Side-chain replacements in a minibinder against a Nocardia YbaB/EbfC protein

The target is a YbaB/EbfC family DNA-binding protein from Nocardia: MTNEHMQAELVGILGEAKEQLRVIAEIQRDRAELVGTASVRKNRVTVSVNADGAVIETKFGAGIEDLSYAEIARAVTEAAQQASKDLAEKHRVLMAPLQERRAKLPKLTDLIEGMPDVRLPTAPEPSLAPPDSPDRDAEYGEDELRFEDAETVPAEPERRVTDSSW

The starting binder, our first lead, has 75 residues: SDEEERKFLEELKEAIEEFKKIKDDMQKLAKLLEKLEELKKKYPNVPDIKQLKAFLKESREIYKEYIEAYKELKQ

The two are predicted to dock like this:
Amino acid sequence: MTNEHMQAELVGILGEAKEQLRVIAEIQRDRAELVGTASVRKNRVTVSVNADGAVIETKFGAGIEDLSYAEIARAVTEAAQQASKDLAEKHRVLMAPLQERRAKLPKLTDLIEGMPDVRLPTAPEPSLAPPDSPDRDAEYGEDELRFEDAETVPAEPERRVTDSSW
Amino acid sequence: SDEEERKFLEELKEAIEEFKKIKDDMQKLAKLLEKLEELKKKYPNVPDIKQLKAFLKESREIYKEYIEAYKELKQ
Repeated sequence: MTNEHMQAELVGILGEAKEQLRVIAEIQRDRAELVGTASVRKNRVTVSVNADGAVIETKFGAGIEDLSYAEIARAVTEAAQQASKDLAEKHRVLMAPLQERRAKLPKLTDLIEGMPDVRLPTAPEPSLAPPDSPDRDAEYGEDELRFEDAETVPAEPERRVTDSSW
Repeated sequence: SDEEERKFLEELKEAIEEFKKIKDDMQKLAKLLEKLEELKKKYPNVPDIKQLKAFLKESREIYKEYIEAYKELKQ
């Protein structure tokens, strides 16, 4: 191989790596657009959450009038939790190829200045555990569930707050 | 020395031929970066080759962006 051929090979390797980085950026955008959805009580309550875990849609189906307010409250909570599990599964499937690749990368420790080690463990699954704090009621249900005497129009989906500390 | 530079380039060319067989493009880049650092230690008197200096700079930037992309996906 000549020095010109070596240079061409290096440019090619660099170009391929740049293309792989673009593919990863597309997966990151796909992750940001993920939606988890779940229905409970024979599709009488359906909740959808976005990638941040915020509720973006709550729908009531035929037969919703058969549920008491207390049953609707429990159903919305259950649907939101199941929607979050659906989101977590979709996220896991989307990220699986990237997690496999990271596990195969060699360590580039002190050999390359300032580079982090790619072989870090994968993140644990998101927790669905509720917080032991009244802040949850203030953020999530206060405007939607506690102001029945205020006339409200159907609103855009609301963001859900995560329940774990950082 | 000219002899050390010839050995440096010969070993690099052999590594490129070997690493071309790696299917994962980022792993290929990482392996090549690792080999270049090894060769710089083995042949410390070989002067910086302009094409390799640019390659190292861009490769480190790409690898850094790759790692940051994984960190952003961790949420």

The site has two parts. The target's N-terminal helix offers a hydrophobic stripe of Met6, Leu10, Ile13, Leu14, Ala17, Leu21 and Ile24, bordered by charged residues such as Glu9, Glu16 and Lys18. A later stretch of the target adds Met95, Leu98, Leu105, Leu108 and Leu111, alongside Arg101 and Arg102. All three binder helices take part in the interface. Every structure and outcome here is a computed prediction, with no binding measurement behind it.

Problem. Binder Met26, in helix 2, rests against target Ala17, and a backbone hydrogen bond links it to target Gln20. How does the M26A candidate fare against the current lead?

Solution. It is predicted to fare worse, and no reliable bound arrangement emerges. Alanine keeps the backbone but little of the side chain, so lost hydrophobic contact is the likely cost.

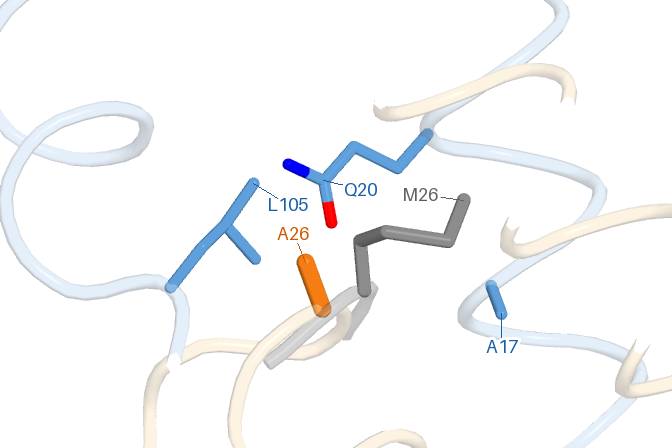
M26A beside target Ala17, Gln20 and Leu105, with the old side chain gray, the new one orange and target residues blue. Only one of the repeated predictions is pictured each time, with dashes for its possible hydrogen bonds; only those that persist from model to model count as bonds in the text.

Problem. Binder Lys20, in helix 1, forms a salt bridge with target Glu9. What binding outcome should we expect from K20I?

Solution. Binding is predicted to be severely impaired, and the binder's placement becomes uncertain. Isoleucine cannot pair with a carboxylate, which suggests that the positive charge matters here.

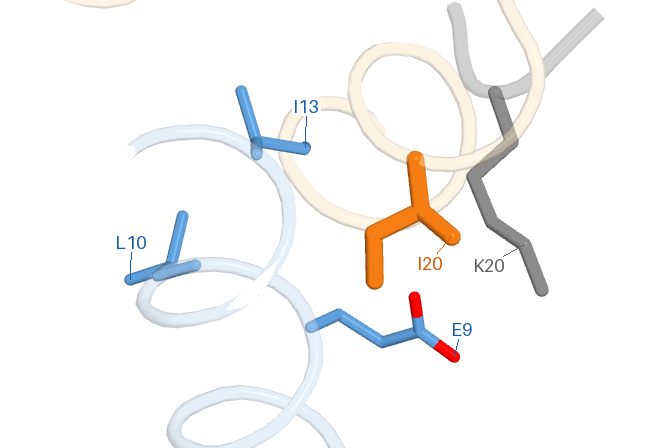
K20I overlaid on the earlier pose, near target Glu9, Leu10 and Ile13.

Problem. Binder Phe55, in helix 3, lies against target Leu10 and Leu14. What is the predicted effect of F55R on binding?

Solution. Negative. There is no dependable complex to inspect, but a charged group is probably a poor substitute for an aromatic ring against two leucines.

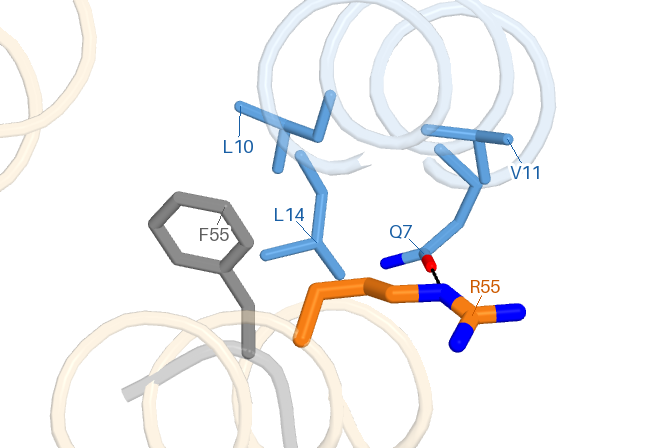
F55R with target Gln7, Leu10, Val11 and Leu14.

Problem. Binder Tyr66, in helix 3, touches target Ile24 and Leu105, spanning both parts of the site. Does the Y66K candidate bind more tightly or more loosely than the current lead?

Solution. Much more loosely, by prediction, with no trustworthy pose. Lysine probably brings a charge into hydrophobic surroundings, close to the like charge of target Arg101.

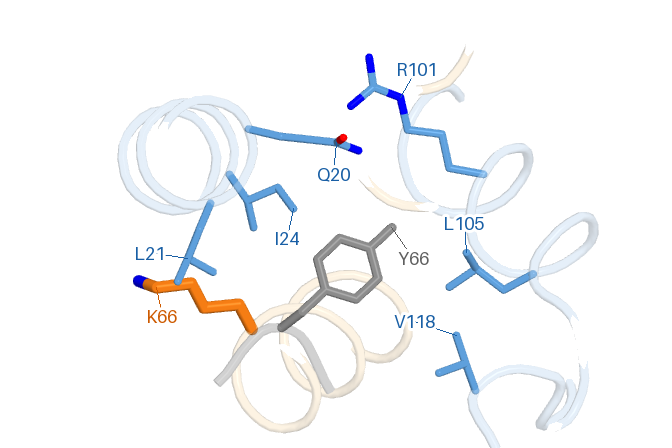
Y66K overlaid on the earlier pose, among target Leu21, Ile24, Arg101 and Leu105.

Problem. Take the same binder tyrosine, between target Ile24 and Leu105. Does Y66T hurt binding?

Solution. No, predicted binding is essentially unchanged, and the lead stays. Threonine only grazes target Leu21, Ile24 and Leu105, but binder Tyr70 now reaches the last two, and binder Met26 also meets Leu105. These neighbors may compensate for a small, uncharged residue.

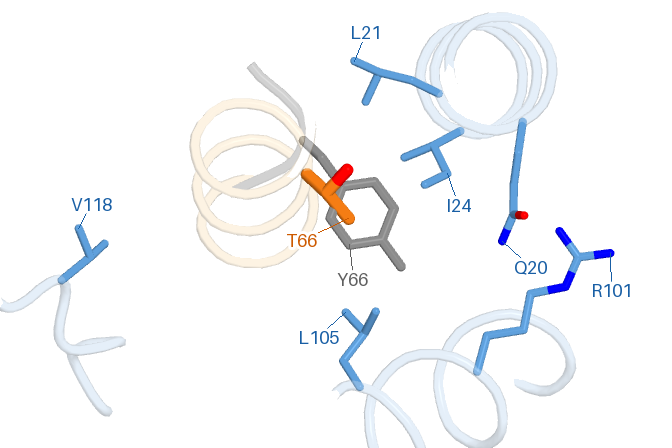
Y66T among target Leu21, Ile24, Arg101 and Leu105.

Problem. Binder Glu34, in helix 2, leans on target Leu111. How does E34D fare?

Solution. About equally in the prediction, so glutamate stays. Aspartate keeps the charge and still reaches target Leu111, suggesting that side-chain length matters little here.

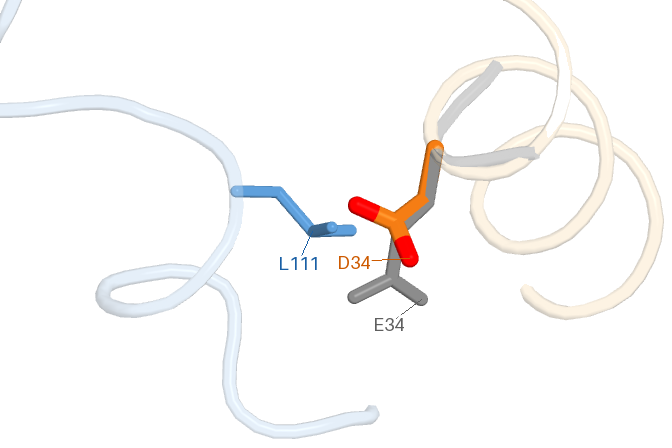
E34D beside target Leu111, with the old binder overlaid on the new pose.

Problem. Binder Lys13, in helix 1, contacts target Met1, Asn3 and Met6, hydrogen bonding to Asn3 and the Met1 backbone. What is the expected outcome of K13F?

Solution. Predicted binding is greatly improved, and this candidate becomes the current lead. Phenylalanine gives up both hydrogen bonds and sits against target Met1 and Met6, while binder Leu52 also reaches Met6. Aromatic rings pair well with methionine, which may outweigh polar bonds that compete with water.

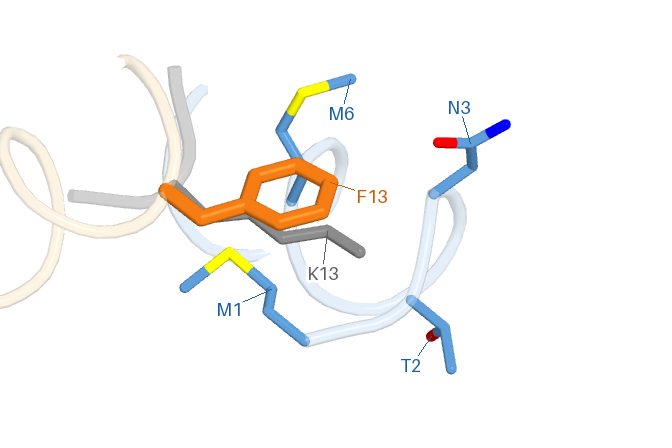
K13F with target Met1, Thr2, Asn3 and Met6.

Problem. Binder Phe13 now touches target Met1 and Met6. Near the end of binder helix 3, Lys71 has no lasting partner and Lys74 only brushes target Met95. What is the predicted effect of F13K, K71D and K74L together?

Solution. Positive, and all three are carried forward. Binder Lys13 recovers its hydrogen bonds, Asp71 forms a salt bridge with target Arg102, and Leu74 settles against target Leu98, Gln99 and Arg102. Since F13K undoes a favorable replacement, the gain probably comes from the other two, which exchange lysines near an arginine for an opposite charge and a hydrophobic surface. Their shares cannot be separated.

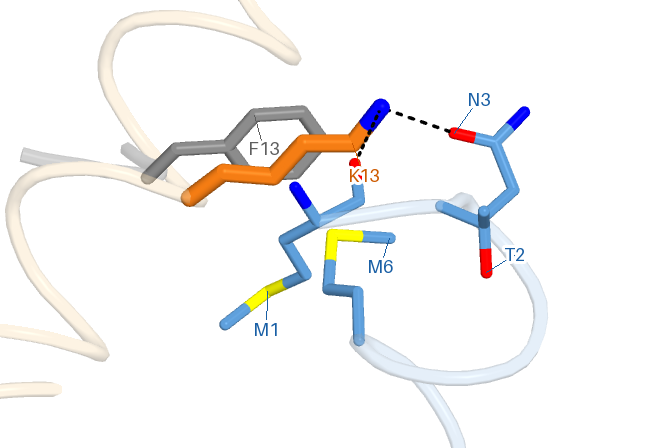
F13K with target Met1, Thr2, Asn3 and Met6.

Problem. Binder Ile62, in helix 3, nestles among target Leu14, Ala17, Lys18 and Leu21. Does I62V make binding tighter or looser?

Solution. Neither; it is predicted to bind about as well, and isoleucine stays. Valine reaches the same residues, so the missing carbon appears dispensable.

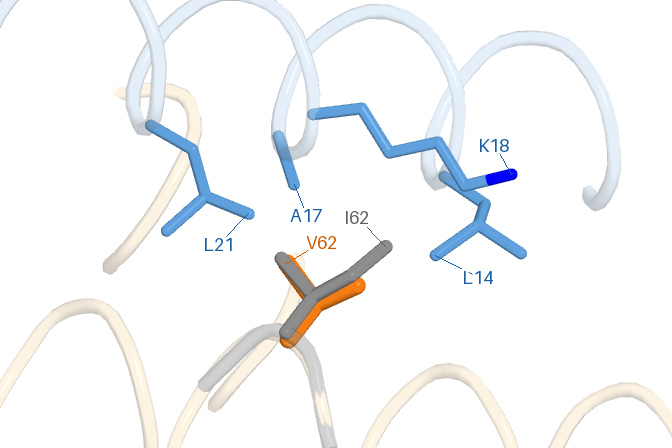
I62V among target Leu14, Ala17, Lys18 and Leu21.

Problem. Binder Lys28, in helix 2, touches target Ile13 and pairs with Glu16. In helix 3, binder Glu72 has a salt bridge and a backbone hydrogen bond to target Arg31, while binder Leu73 contacts target Ile24, Ile27, Gln28, Arg31 and Met95. Does combining K28W, E72N and L73R hurt binding?

Solution. Yes, it badly hurts predicted binding, leaving no credible pose. The replacements remove the charges behind both salt bridges and put an arginine in a largely hydrophobic patch beside target Arg31. Any of these could be responsible.

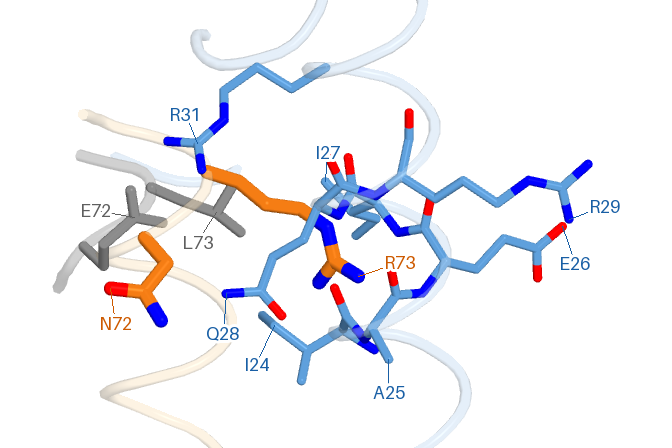
L73R and E72N overlaid on the earlier pose, near target Ile24, Ile27, Gln28 and Arg31.

Problem. Binder Lys13 holds target Met1, Asn3 and Met6. In helix 3, binder Ile67 meets target Arg102, Leu105 and Leu108, and binder Tyr70 touches target Ile24, Leu98, Arg102 and Leu105, hydrogen bonding to the Leu98 backbone. How does a candidate with K13Y, I67E and Y70E fare?

Solution. Far worse, the prediction says. The binder shifts, and none of the new residues keeps a stable hold on the target. Two carboxylates facing a leucine-rich surface are a plausible cause, though no replacement is tested alone.

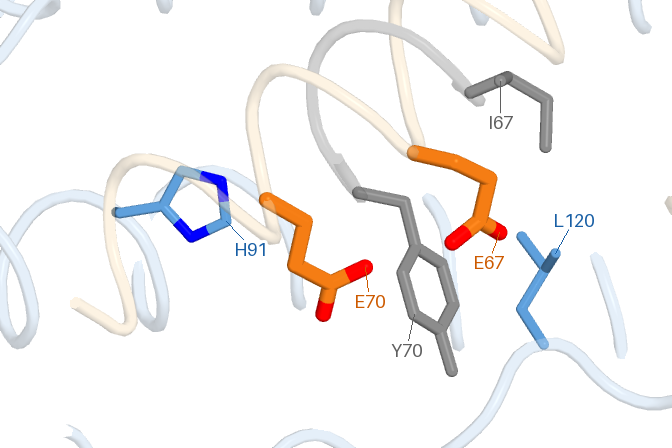
Y70E and I67E with target His91 and Leu120, the old binder overlaid on the new pose.

Problem. The current lead still has Tyr70, with its ring contacts and its hydrogen bond to the target Leu98 backbone. What should we expect from Y70A?

Solution. Predicted binding is improved, and this candidate takes the lead. Alanine touches only target Leu98. Elsewhere, binder Asp25 gains a hydrogen bond to target Gln20, and binder Met26 and Tyr63 reach target Leu105 and Pro106 respectively, while binder Glu72 loses target Arg31. The local contacts do not explain the gain; perhaps less bulk lets the surfaces settle together.

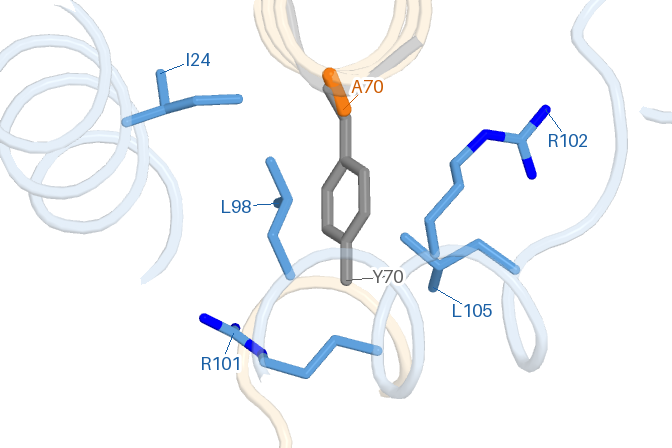
Y70A among target Ile24, Leu98, Arg102 and Leu105.

Problem. Binder Met26 now lies against target Ala17, Gln20 and Leu105. What is the predicted effect of M26Y?

Solution. Negative. Tyrosine keeps those partners and adds a hydrogen bond to the target Ala17 backbone, but binder Asp25 loses its bond to target Gln20, and binder Leu29 and Ile62 lose target Ala17 and Leu14 respectively. As alanine also does worse, this space seems to suit a flexible side chain of intermediate size.

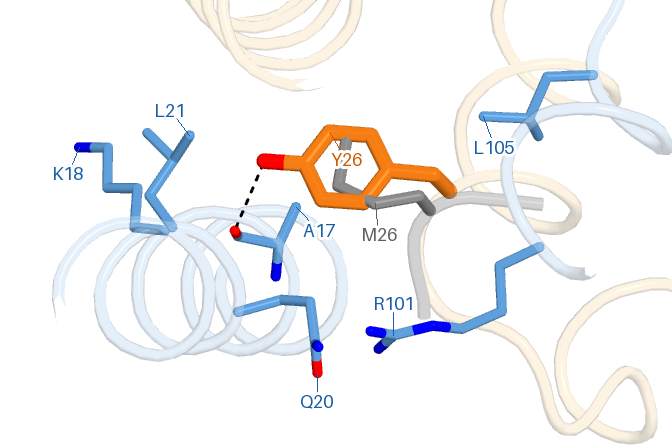
M26Y near target Ala17, Gln20 and Leu105.

Problem. In the current lead, Tyr66 contacts target Gln20, Leu21, Ile24 and Leu105. Does the Y66Q candidate bind more tightly or more loosely?

Solution. It is expected to bind much more loosely. Glutamine hydrogen bonds to the target Ala17 backbone and keeps Gln20 and Leu21, but no longer spans Ile24 and Leu105. Threonine may be tolerated in the starting design because binder Tyr70 covers those residues, something Ala70 is too short to do.

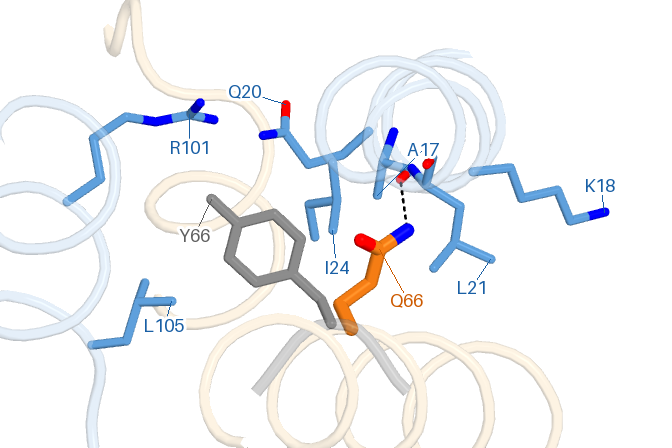
Y66Q among target Ala17, Gln20, Leu21, Ile24 and Leu105.

Problem. Binder Tyr63, in helix 3, touches target Pro106, Leu108 and Leu111 and hydrogen bonds to the Pro106 backbone. Binder Tyr66 spans the site, and binder Leu74 covers target Met95, Leu98, Gln99 and Arg102. Do Y63W, Y66L and L74A together hurt binding?

Solution. Yes, computed binding suffers greatly. The tryptophan meets target Leu105, Leu108 and Ile112 without the hydrogen bond, the leucine retains only target Leu21, and the alanine has no regular partner. Thinner packing along helix 3 is a likely reason, but the blame cannot be divided.

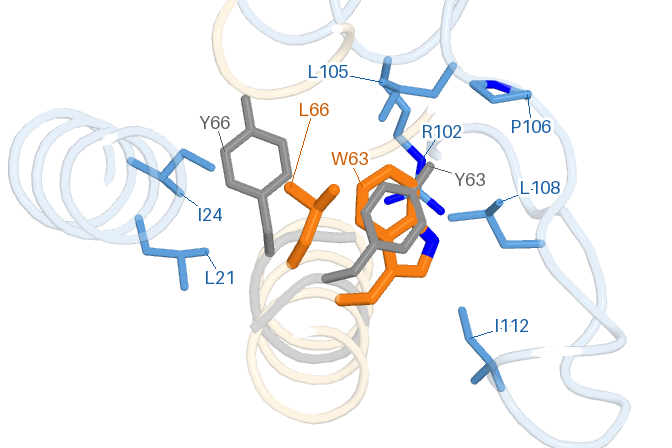
Y63W and Y66L near target Leu21, Ile24, Leu105, Pro106, Leu108 and Ile112.

Problem. Binder Asp25, in helix 2, hydrogen bonds to target Gln20 and sits by the like charge of Glu16. Binder Tyr66 and Ile67 share target Leu105 and reach, among others, target Ile24 and Leu108 respectively. How does a candidate with D25Y, Y66N and I67E fare?

Solution. It is predicted to fare worse. The new tyrosine rests on target Ile13 and Glu16, and the asparagine touches only target Leu21. The glutamate pairs with target Arg102, contacts Lys107 and hydrogen bonds to the Leu108 backbone, while binder Lys28 loses its salt bridge. Taken together, the new polar bonds apparently fail to repay what is lost.

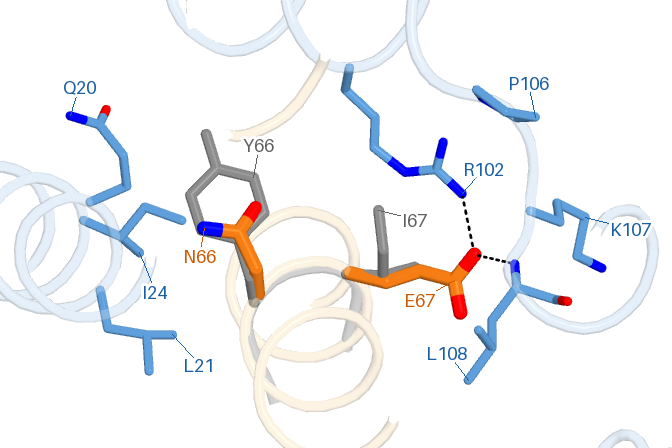
Y66N and I67E near target Leu21, Arg102, Lys107 and Leu108.

Problem. Binder Lys20 still pairs with target Glu9. What is the expected outcome of K20R?

Solution. Predicted binding is comparable, so lysine stays. Arginine preserves the salt bridge. Set beside K20I, this suggests that the charge matters more than the residue carrying it.

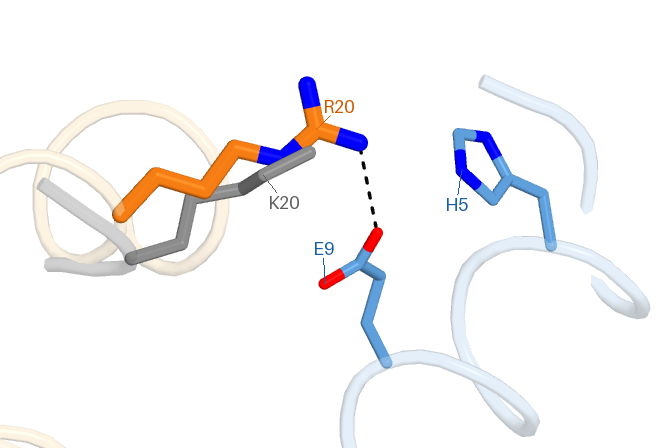
K20R with target His5 and Glu9.

Problem. Binder Glu34 touches target Leu111. In helix 3, binder Gln51 meets target Gln7, and binder Glu58 lies on target Leu14 and forms a salt bridge with Lys18. What is the predicted effect of E34I, Q51H and E58Q together?

Solution. Neutral, and the lead is unchanged. The new residues keep target Leu111, Gln7 and Leu14 respectively, but the bridge to target Lys18 disappears. Either it contributes little or the other replacements offset its loss.

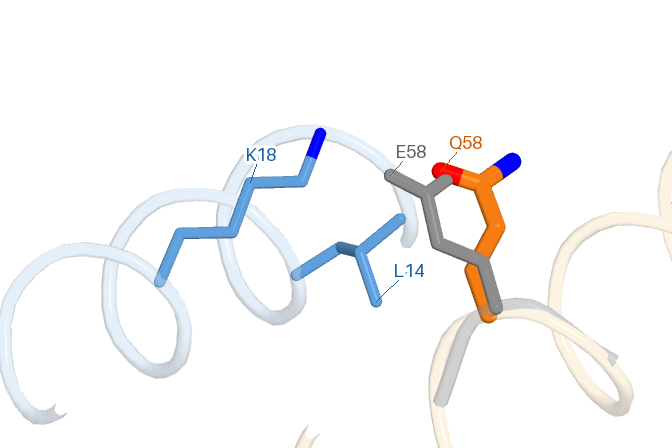
E58Q beside target Leu14 and Lys18.

The best design overall carries Y70A, K71D and K74L. Its interface is modelled with confidence, and it is predicted to bind far better than the start: SDEEERKFLEELKEAIEEFKKIKDDMQKLAKLLEKLEELKKKYPNVPDIKQLKAFLKESREIYKEYIEAADELLQ

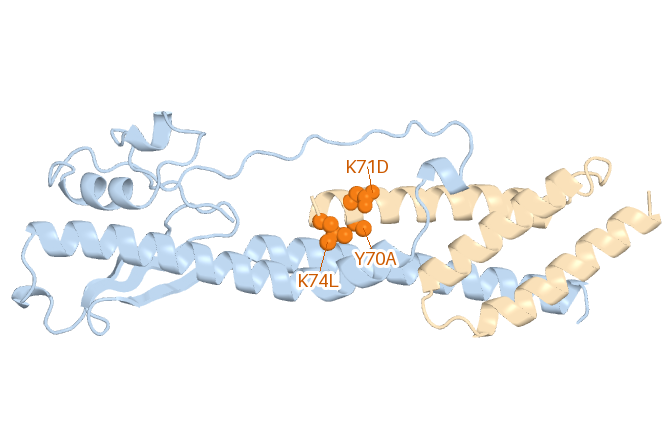
The final complex, with the target pale blue, the binder pale orange and the side chains that differ from the start as orange spheres.

What, then, does this target want? The predictions favor a hydrophobic binder face joining both parts of the site. On the binder, that means Phe55 against the target's leucine stripe, flexible Met26, isoleucine or valine at 62, and Tyr66 across the middle, particularly when position 70 is small. Alanine is favored over tyrosine at 70. Binder Tyr63, Ile67 and Leu73 look worth keeping, although the evidence comes from combined replacements. Phenylalanine at 13 is strongly favored in the starting design and remains untested alongside the final replacements.

Around that face, the predictions favor lysine or arginine at binder position 20, opposite target Glu9, and the binder pair Asp71 and Leu74 near target Arg102 and Leu98. Binder positions 34, 51 and 58 appear more forgiving. The predictions argue against putting charge into the hydrophobic face, as at 55 or 66, and against accepting a new hydrogen bond at the price of the packing around it.